Target, a cytidine deaminase from an unclassified Sphingopyxis: MTEARDELIVAARDAASRAYAPYSGFHVGAALLLKNGDVVTGANVENASYGLTLCAETAAVAKIANEGWIGELAEVAIIGGRPDGDALLGSDPVNPCGRCRQILNEAAERSQTDILVHCASGDGMTVKTYKLSELLPAAFGPKDLGLIGD

Starting minibinder, 92 residues: SKMIKLYIRAGRLIKKALEKMKRKGKIDKALVRQYGLVIVRIILRMNGIDSEEEVDKRFEEIANKFDTLKELLNYLIELVKEVIKVLEELNN

Backbone model:
């Protein structure tokens, strides 16, 4: 367990409260820890065309990319569930989807870090932590296109 | 330090969440416990103690001092305010 895990989950839960999820009712928040200790968050943004939905992780990575911080990623926390007042329901950890694993990999390779990804259940009682390489083995990324060295 | 920045942010978010519960009058016991554990963990780490057993023990000691969840909530709000103040002084 890292010193940042639970604090990042607090930030991810707060971000989930700002989700736009009128179609599913399922709120997801993501918190990105940067190497300098700053935290950048995102929440899911649903669309009537479901294929256009943006995951919380994607929203957060877009923010760091637009600020020029794509190479500064250190650690990630994700939480999700159905809201019930101020709480999120759910006992199963929320994992990033395949698309978001690829998006996180872009930032992780640029950051030269095999980042930790903390996946929390909505109730906060269960957290499963992965290295990104466990979630997306043999990933395609900037190294494969010669943008960064091994 | 980068950990101090993270602790300040977590503290501010916890304070906001606890104050919202108080304002609405709808208090989630499990979430209060989760936030309380985070507050205690930050305090213990600031004092060089990195032990989940001590975090659990210290939180239960705090929680057992109060007869109601509302009293515990009010205490945790004031505790986190003080933690944020100390952290902000260390960060300067």
């Amino acid at each position: 367990m890292t010193e940042a895990r639970d604090e990042l989950i607090v930030a991810a839960r707060d971000a989930a409260s700002r989700a736009y999820a009128p179609y599913s009712g399922f709120h997801v928040g993501a918190a990105l820890l940067l190497k300098n200790g700053d935290v950048v968050t995102g929440a899911n943004v649903e669309n009537a065309s479901y294929g256009l939905t943006l995951c919380a992780e994607t929203a957060a990575v877009a923010k760091i990319a637009n600020e020029g911080w794509i190479g500064e990623l250190a650690e990630v926390a994700i939480i999700g569930g159905r809201p019930d007042g101020d709480a999120l329901l759910g006992s199963d950890p929320v994992n990033p989807c395949g698309r978001c694993r690829q998006i996180l990999n872009e930032a992780a390779e640029r950051s030269q870090t095999d980042i930790l990804v903390h996946c929390a259940s909505g109730d906060g009682m269960t957290v499963k932590t992965y290295k990104l390489s466990e979630l997306l083995p043999a990933a395609f990324g900037p190294k494969d296109l010669g943008l960064i060295g091994d | 330090s980068k950990m101090i920045k993270l602790y300040i942010r977590a503290g501010r978010l916890i304070k906001k969440a606890l104050e919202k519960m108080k304002r609405k009058g709808k208090i989630d016991k499990a979430l209060v416990r989760q936030y309380g554990l985070v507050i205690v963990r930050i305090i213990l780490r600031m004092n060089g103690i990195d032990s989940e057993e001590e975090v659990d023990k210290r939180f239960e000691e705090i929680a057992n001092k109060f007869d109601t969840l509302k009293e515990l909530l009010n205490y945790l709000i004031e505790l986190v305010k003080e933690v944020i103040k100390v952290l902000e002084e260390l960060n300067n």

The site centers on a helical stretch of the target from Glu3 to Arg18, flanked by Asn36 to Val39 and by loops carrying Asp86 and Gly124. The binder meets it with its first two helices. All structures and outcomes here are computed, not measured, and each effect comes from comparing predicted interfaces. Every step makes substitutions in the parent sequence, the best binder so far.

Q: Binder Lys2 rests on target Asn36 and Gly37, while Lys24 grazes Asp86. What follows from changing lysine 2 to arginine and lysine 24 to arginine?

A: Predicted binding is stronger, and this becomes the parent sequence. Arg2 keeps the same neighbors, Arg24 forms a salt bridge with Asp86, and binder Met21 now touches Asp86 too. Arginine's reach may help, though neither substitution can be credited alone.

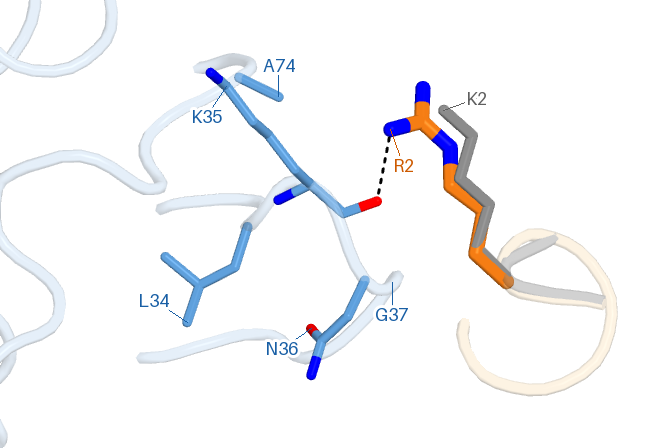
Lysine 2 to arginine, with the old side chain gray, the new one orange, and target residues including Lys35, Asn36 and Gly37 blue. Each close-up shows one of several predicted models, with close polar atoms joined by dashes; only those that persist from model to model count as bonds in the text.

Q: Binder Arg9 lies against target Val39, and Ala10 against Glu7. What about arginine 9 to isoleucine with alanine 10 to leucine?

A: The predicted loss is large, and the model cannot place the binder reliably. Leucine may crowd the target helix, but either substitution could be responsible.

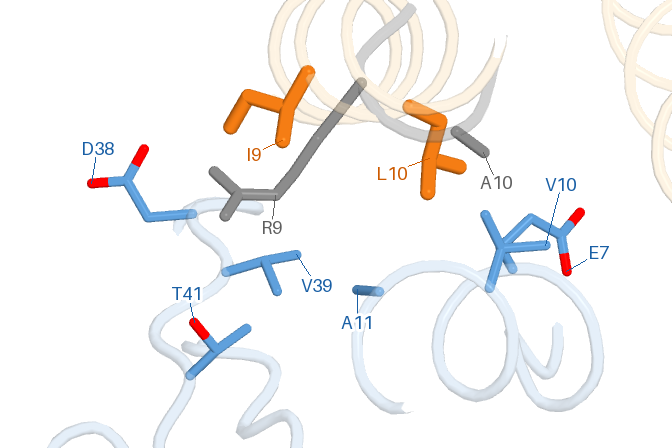
Arginine 9 to isoleucine and alanine 10 to leucine, near target Glu7, Val10 and Val39.

Q: Binder Arg2 touches target Asn36 and Gly37, and Ile14 touches Val10. How does arginine 2 to lysine with isoleucine 14 to valine fare?

A: It scores below the parent sequence. Lys2 keeps only Asn36, while Val14 still reaches Val10. Both side chains are smaller, so either may cover less target surface.

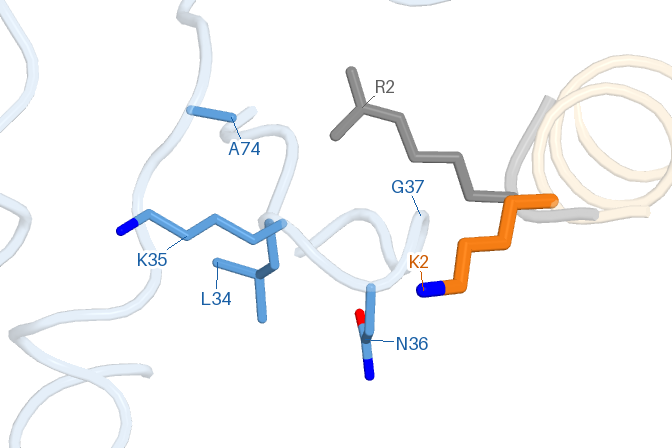
Arginine 2 to lysine, beside target Lys35, Asn36 and Gly37.

Q: Binder Arg9 leans on target Val39. What does arginine 9 to tyrosine do?

A: It is expected to enhance affinity greatly and is carried forward in the new parent sequence. Tyr9 covers both Ala11 and Val39. An aromatic ring probably suits this nonpolar patch better than a flexible, charged chain.

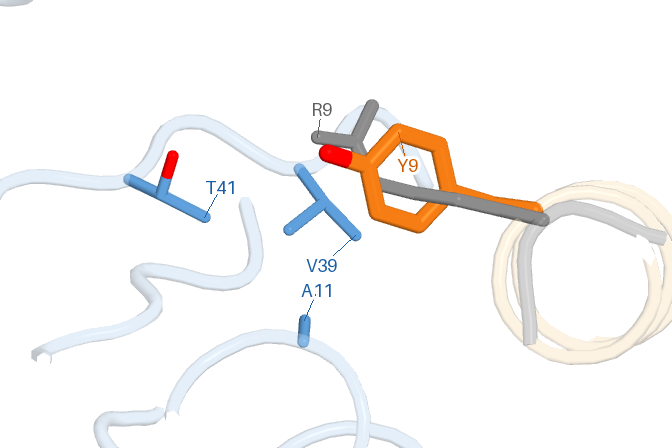
Arginine 9 to tyrosine, with target Ala11, Val39 and Thr41.

Q: In the binder's second helix, Leu31 sits against target Arg13 and Asp86. What comes of leucine 31 to asparagine?

A: Predicted binding is much weaker. Asn31 only brushes Arg13, Asp86 and Ala87. Binder Gln34 loses its hydrogen bond to Arg13, and Met21 leaves Asp86. Leucine's nonpolar bulk seems to support this whole corner.

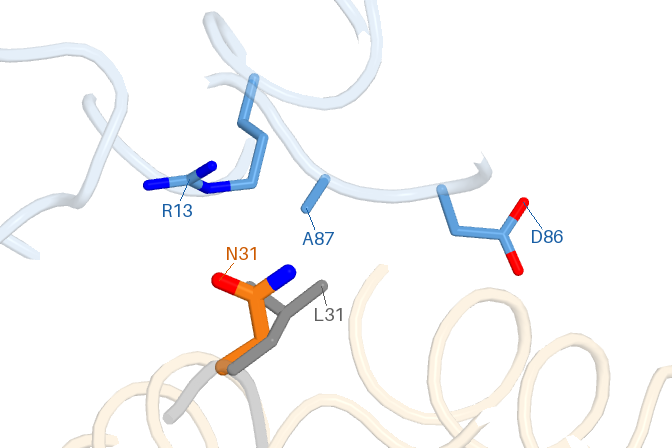
Leucine 31 to asparagine, near target Arg13, Asp86 and Ala87.

Q: Binder Leu6 nestles among target Ala4, Glu7 and Leu33, and Ala10 meets Glu7. What happens with leucine 6 to phenylalanine and alanine 10 to glutamate?

A: By the model, the variant is far less likely to bind, and no dependable arrangement emerges. The ring may be too bulky, or the new negative charge may repel Glu7.

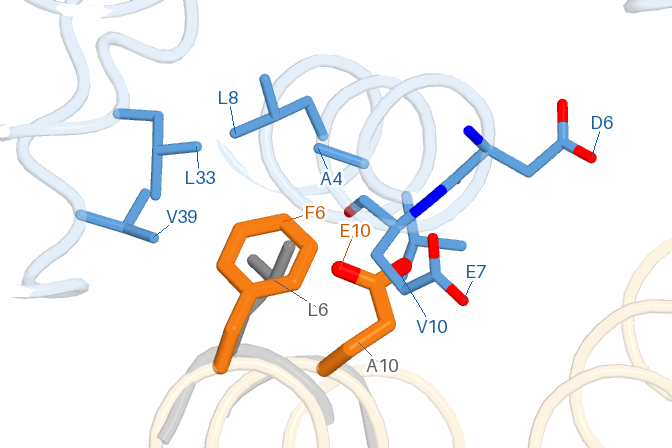
Leucine 6 to phenylalanine and alanine 10 to glutamate, overlaid on the parent's pose near target Ala4, Glu7 and Leu33.

Q: Binder Ala10 faces target Glu7. What is the effect of alanine 10 to asparagine?

A: A large predicted loss results. Asn10 touches Glu7 and Val10 and hydrogen bonds to the Glu7 backbone, but binder Tyr9 loses Ala11, and Lys5 loses Asn36 and Gly37. A larger residue here probably nudges the helix out of place, which would also fit the leucine and glutamate variants.

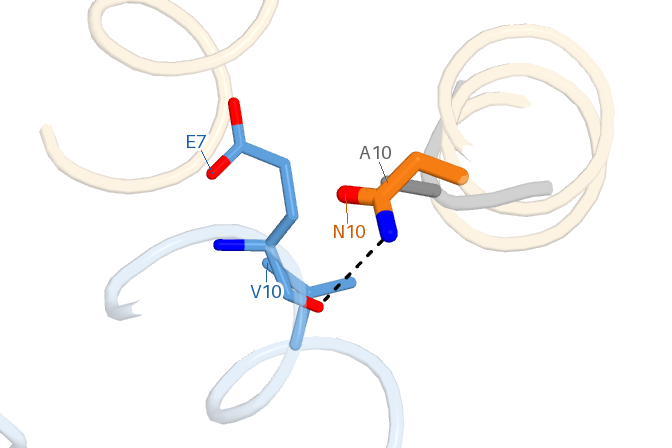
Alanine 10 to asparagine, against target Glu7 and Val10.

Q: Binder Leu13 covers target Val10, Ala11 and Asp14, and Arg24 pairs with Asp86. How do leucine 13 to glycine and arginine 24 to lysine compare with the parent sequence?

A: Together they are expected to reduce affinity. Gly13 makes no lasting contact, Lys24 hardly reaches Asp86, and the hydrogen bond from binder Gln34 to Arg13 disappears. Lost packing, glycine's flexibility and the lost salt bridge could all contribute.

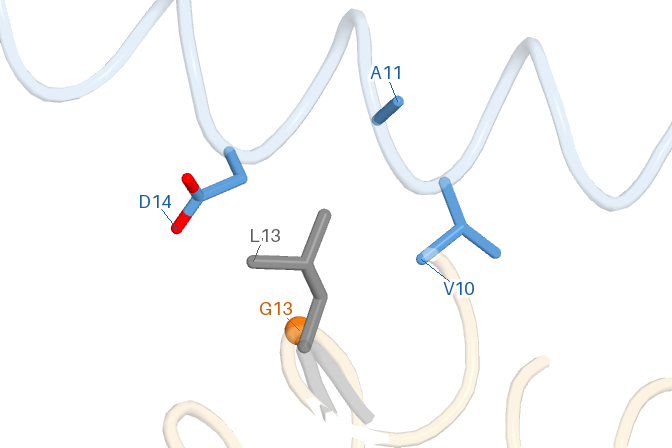
Leucine 13 to glycine, opposite target Val10, Ala11 and Asp14.

Q: Binder Tyr9 spans target Ala11 and Val39. What follows from tyrosine 9 to proline?

A: The variant scores far below the parent sequence. Pro9 has no stable hold on the target. Besides removing the ring, proline likely distorts the helix, since it cannot donate a backbone hydrogen bond.

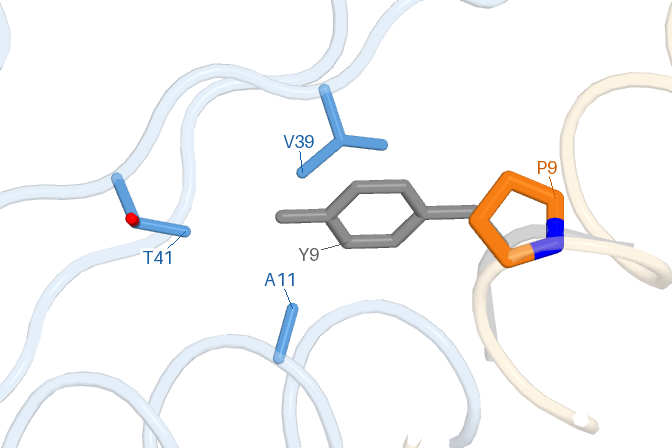
Tyrosine 9 to proline, near target Ala11, Val39 and Thr41.

Q: Binder Tyr35, in the second helix, rests on target Val10. What about tyrosine 35 to asparagine?

A: Predicted binding is weaker. Asn35 only skims Val10, suggesting that a short polar group covers this nonpolar residue less well than a ring.

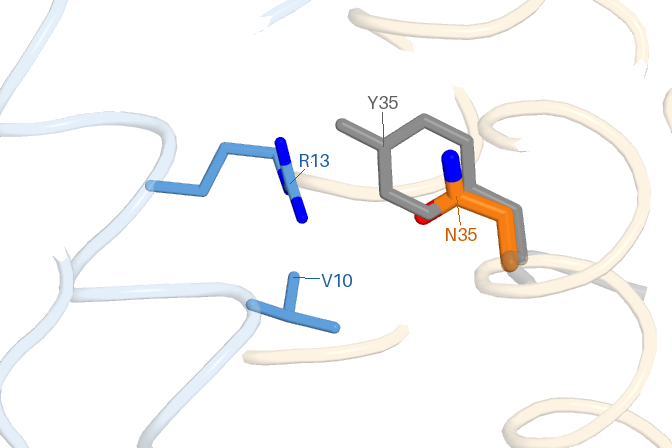
Tyrosine 35 to asparagine, with target Val10 and Arg13.

Q: Binder Leu6 contacts target Ala4, Glu7 and Leu33, and Lys20 forms a salt bridge with Asp86. What do leucine 6 to isoleucine and lysine 20 to tryptophan do?

A: They bring a large predicted loss. Ile6 keeps its neighbors and adds Val39. Trp20 offers Asp86 only a hydrogen bond, and binder Met21 loses touch with Asp86. The missing charge or isoleucine's different branching may be the cause.

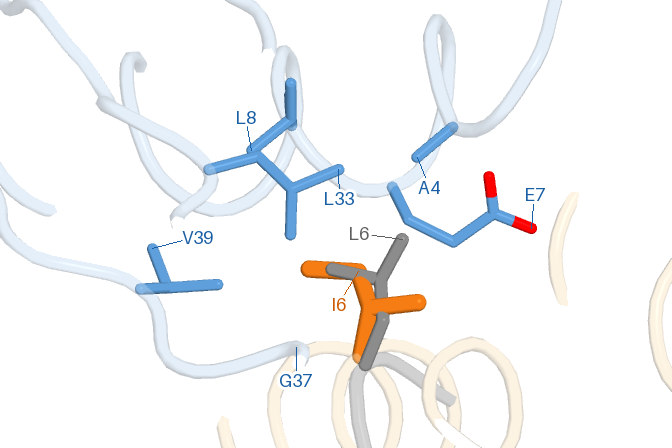
Leucine 6 to isoleucine, among target Ala4, Glu7, Leu33 and Val39.

Q: Binder Met46, in the second helix, has no persistent target contact. How does methionine 46 to isoleucine fare?

A: Predicted binding is essentially unchanged, and the parent sequence stays. Ile46 also remains clear of the target, which likely explains the tolerance.

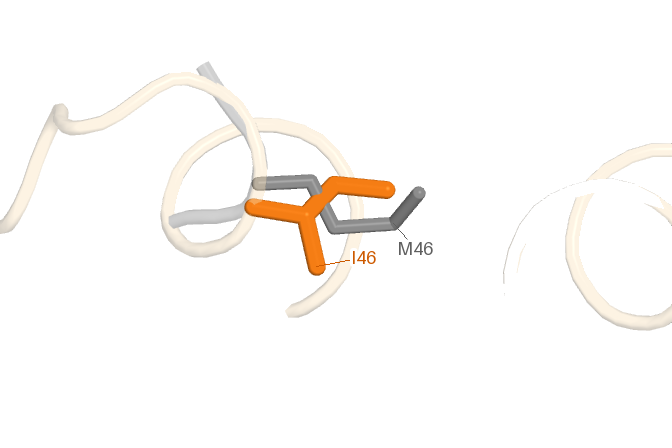
Methionine 46 to isoleucine, with no target residue close enough to draw.

Q: Binder Glu52, in the third helix, makes no regular contact with the target. What comes of glutamate 52 to aspartate?

A: The variant scores about level and is not adopted. Asp52 keeps the charge and likewise lies outside the interface.

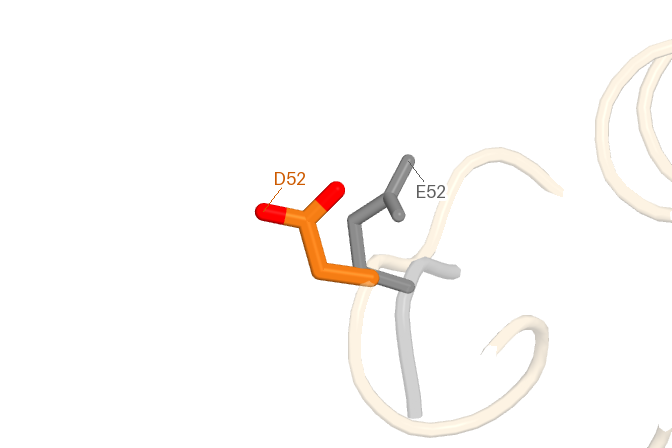
Glutamate 52 to aspartate, with no target residue in range.

Q: Binder Tyr9 lies over target Ala11 and Val39, and Tyr35 over Val10. What happens with tyrosine 9 to asparagine and tyrosine 35 to methionine?

A: The model makes this variant less likely to bind. Asn9 retains only Val39, and Met35 lightly touches Val10 and Arg13. Both patches lose aromatic cover, and either loss could matter.

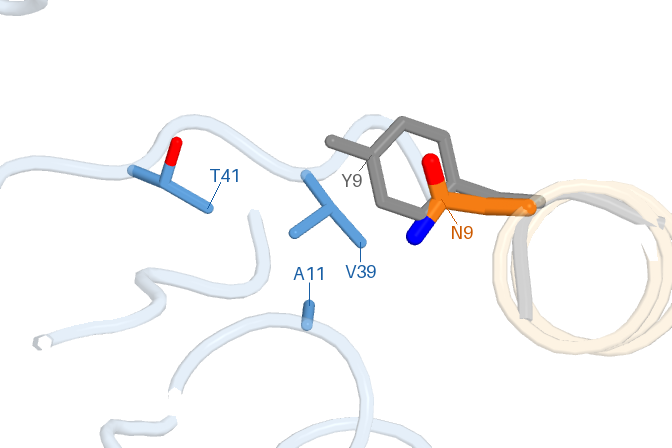
Tyrosine 9 to asparagine, beside target Ala11, Val39 and Thr41.

Q: Binder Lys20 pairs with target Asp86. What is the effect of lysine 20 to arginine?

A: There is no clear predicted gain or loss, so lysine stays. Arg20 preserves the salt bridge, suggesting that either positive side chain serves.

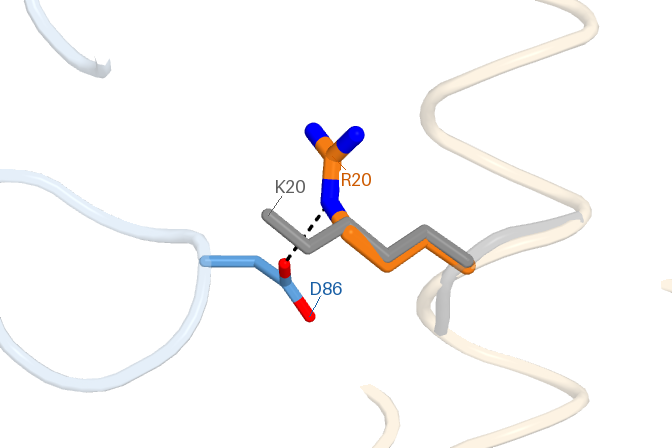
Lysine 20 to arginine, facing target Asp86.

Q: Binder Ala10 touches target Glu7, while Gln34 touches Gly124 and hydrogen bonds to Arg13 and the Asp123 backbone. What about alanine 10 to asparagine with glutamine 34 to tyrosine?

A: The pair is expected to reduce affinity sharply. Asn10 again bonds to the Glu7 backbone as binder Lys5 and Tyr9 lose contacts. Tyr34 lies against Val10, Arg13 and Gly124 without glutamine's hydrogen bonds. Asn10 alone gave a large predicted loss, so tyrosine's share is unclear.

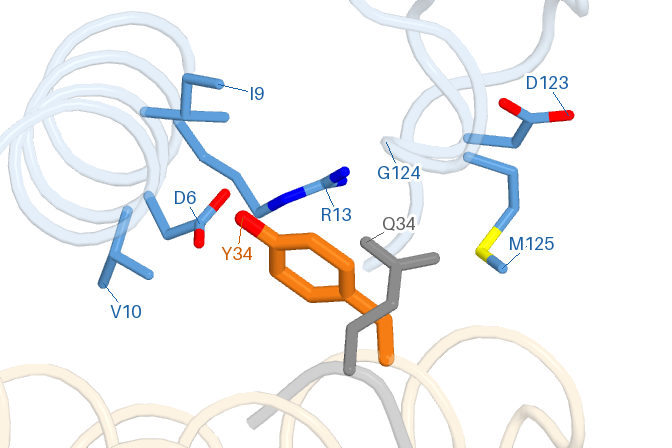
Glutamine 34 to tyrosine, near target Val10, Arg13, Asp123 and Gly124.

Q: Binder Arg24 bridges to target Asp86, and Tyr35 covers Val10. What follows from arginine 24 to lysine and tyrosine 35 to aspartate?

A: Predicted binding is weaker. Lys24 keeps the salt bridge, and Asp35 forms one with Arg13 but leaves Val10, while binder Gln34 loses Gly124. The new charge pair may not repay the lost packing, though lysine could also contribute.

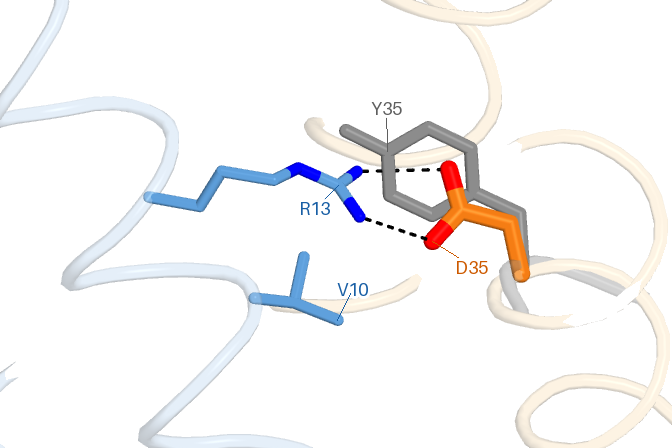
Tyrosine 35 to aspartate, with target Val10 and Arg13.

The best design comes from step 4 and carries lysine 2 to arginine, arginine 9 to tyrosine and lysine 24 to arginine. Its interface is modelled with confidence, and its predicted binding is much stronger than the starting design's.

Final sequence: SRMIKLYIYAGRLIKKALEKMKRRGKIDKALVRQYGLVIVRIILRMNGIDSEEEVDKRFEEIANKFDTLKELLNYLIELVKEVIKVLEELNN

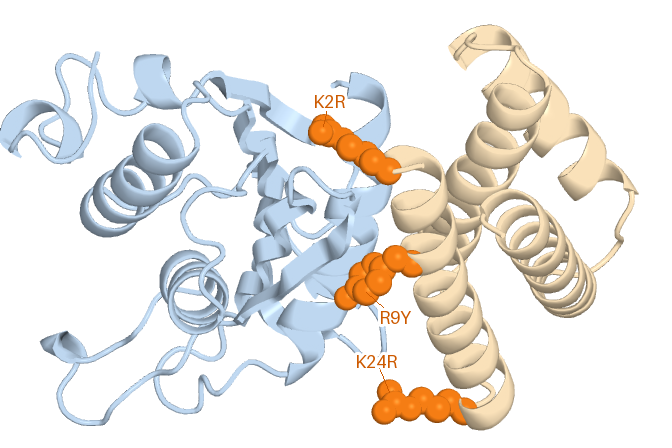
The final complex, with the target pale blue, the binder pale orange, and side chains that differ from the start as orange spheres.

Against this target, the predictions favor close nonpolar packing bordered by complementary charge. The clearest preferences in the binder are tyrosine at position 9 over target Ala11 and Val39, a small alanine at 10 against Glu7, leucine at 31 beside Arg13 and Asp86, and tyrosine at 35 over Val10. Positive side chains suit the region around target Asp86, with lysine or arginine at 20 and arginine at 24.

Support for Arg24, like that for binder Arg2, Leu6, Leu13, Ile14 and Gln34, comes only from paired substitutions and is less certain. Positions 46 and 52 tolerate the conservative changes tried. The predictions argue against enlarging position 10, putting proline at 9, and replacing the packing residues at 31 or 35 with short polar ones.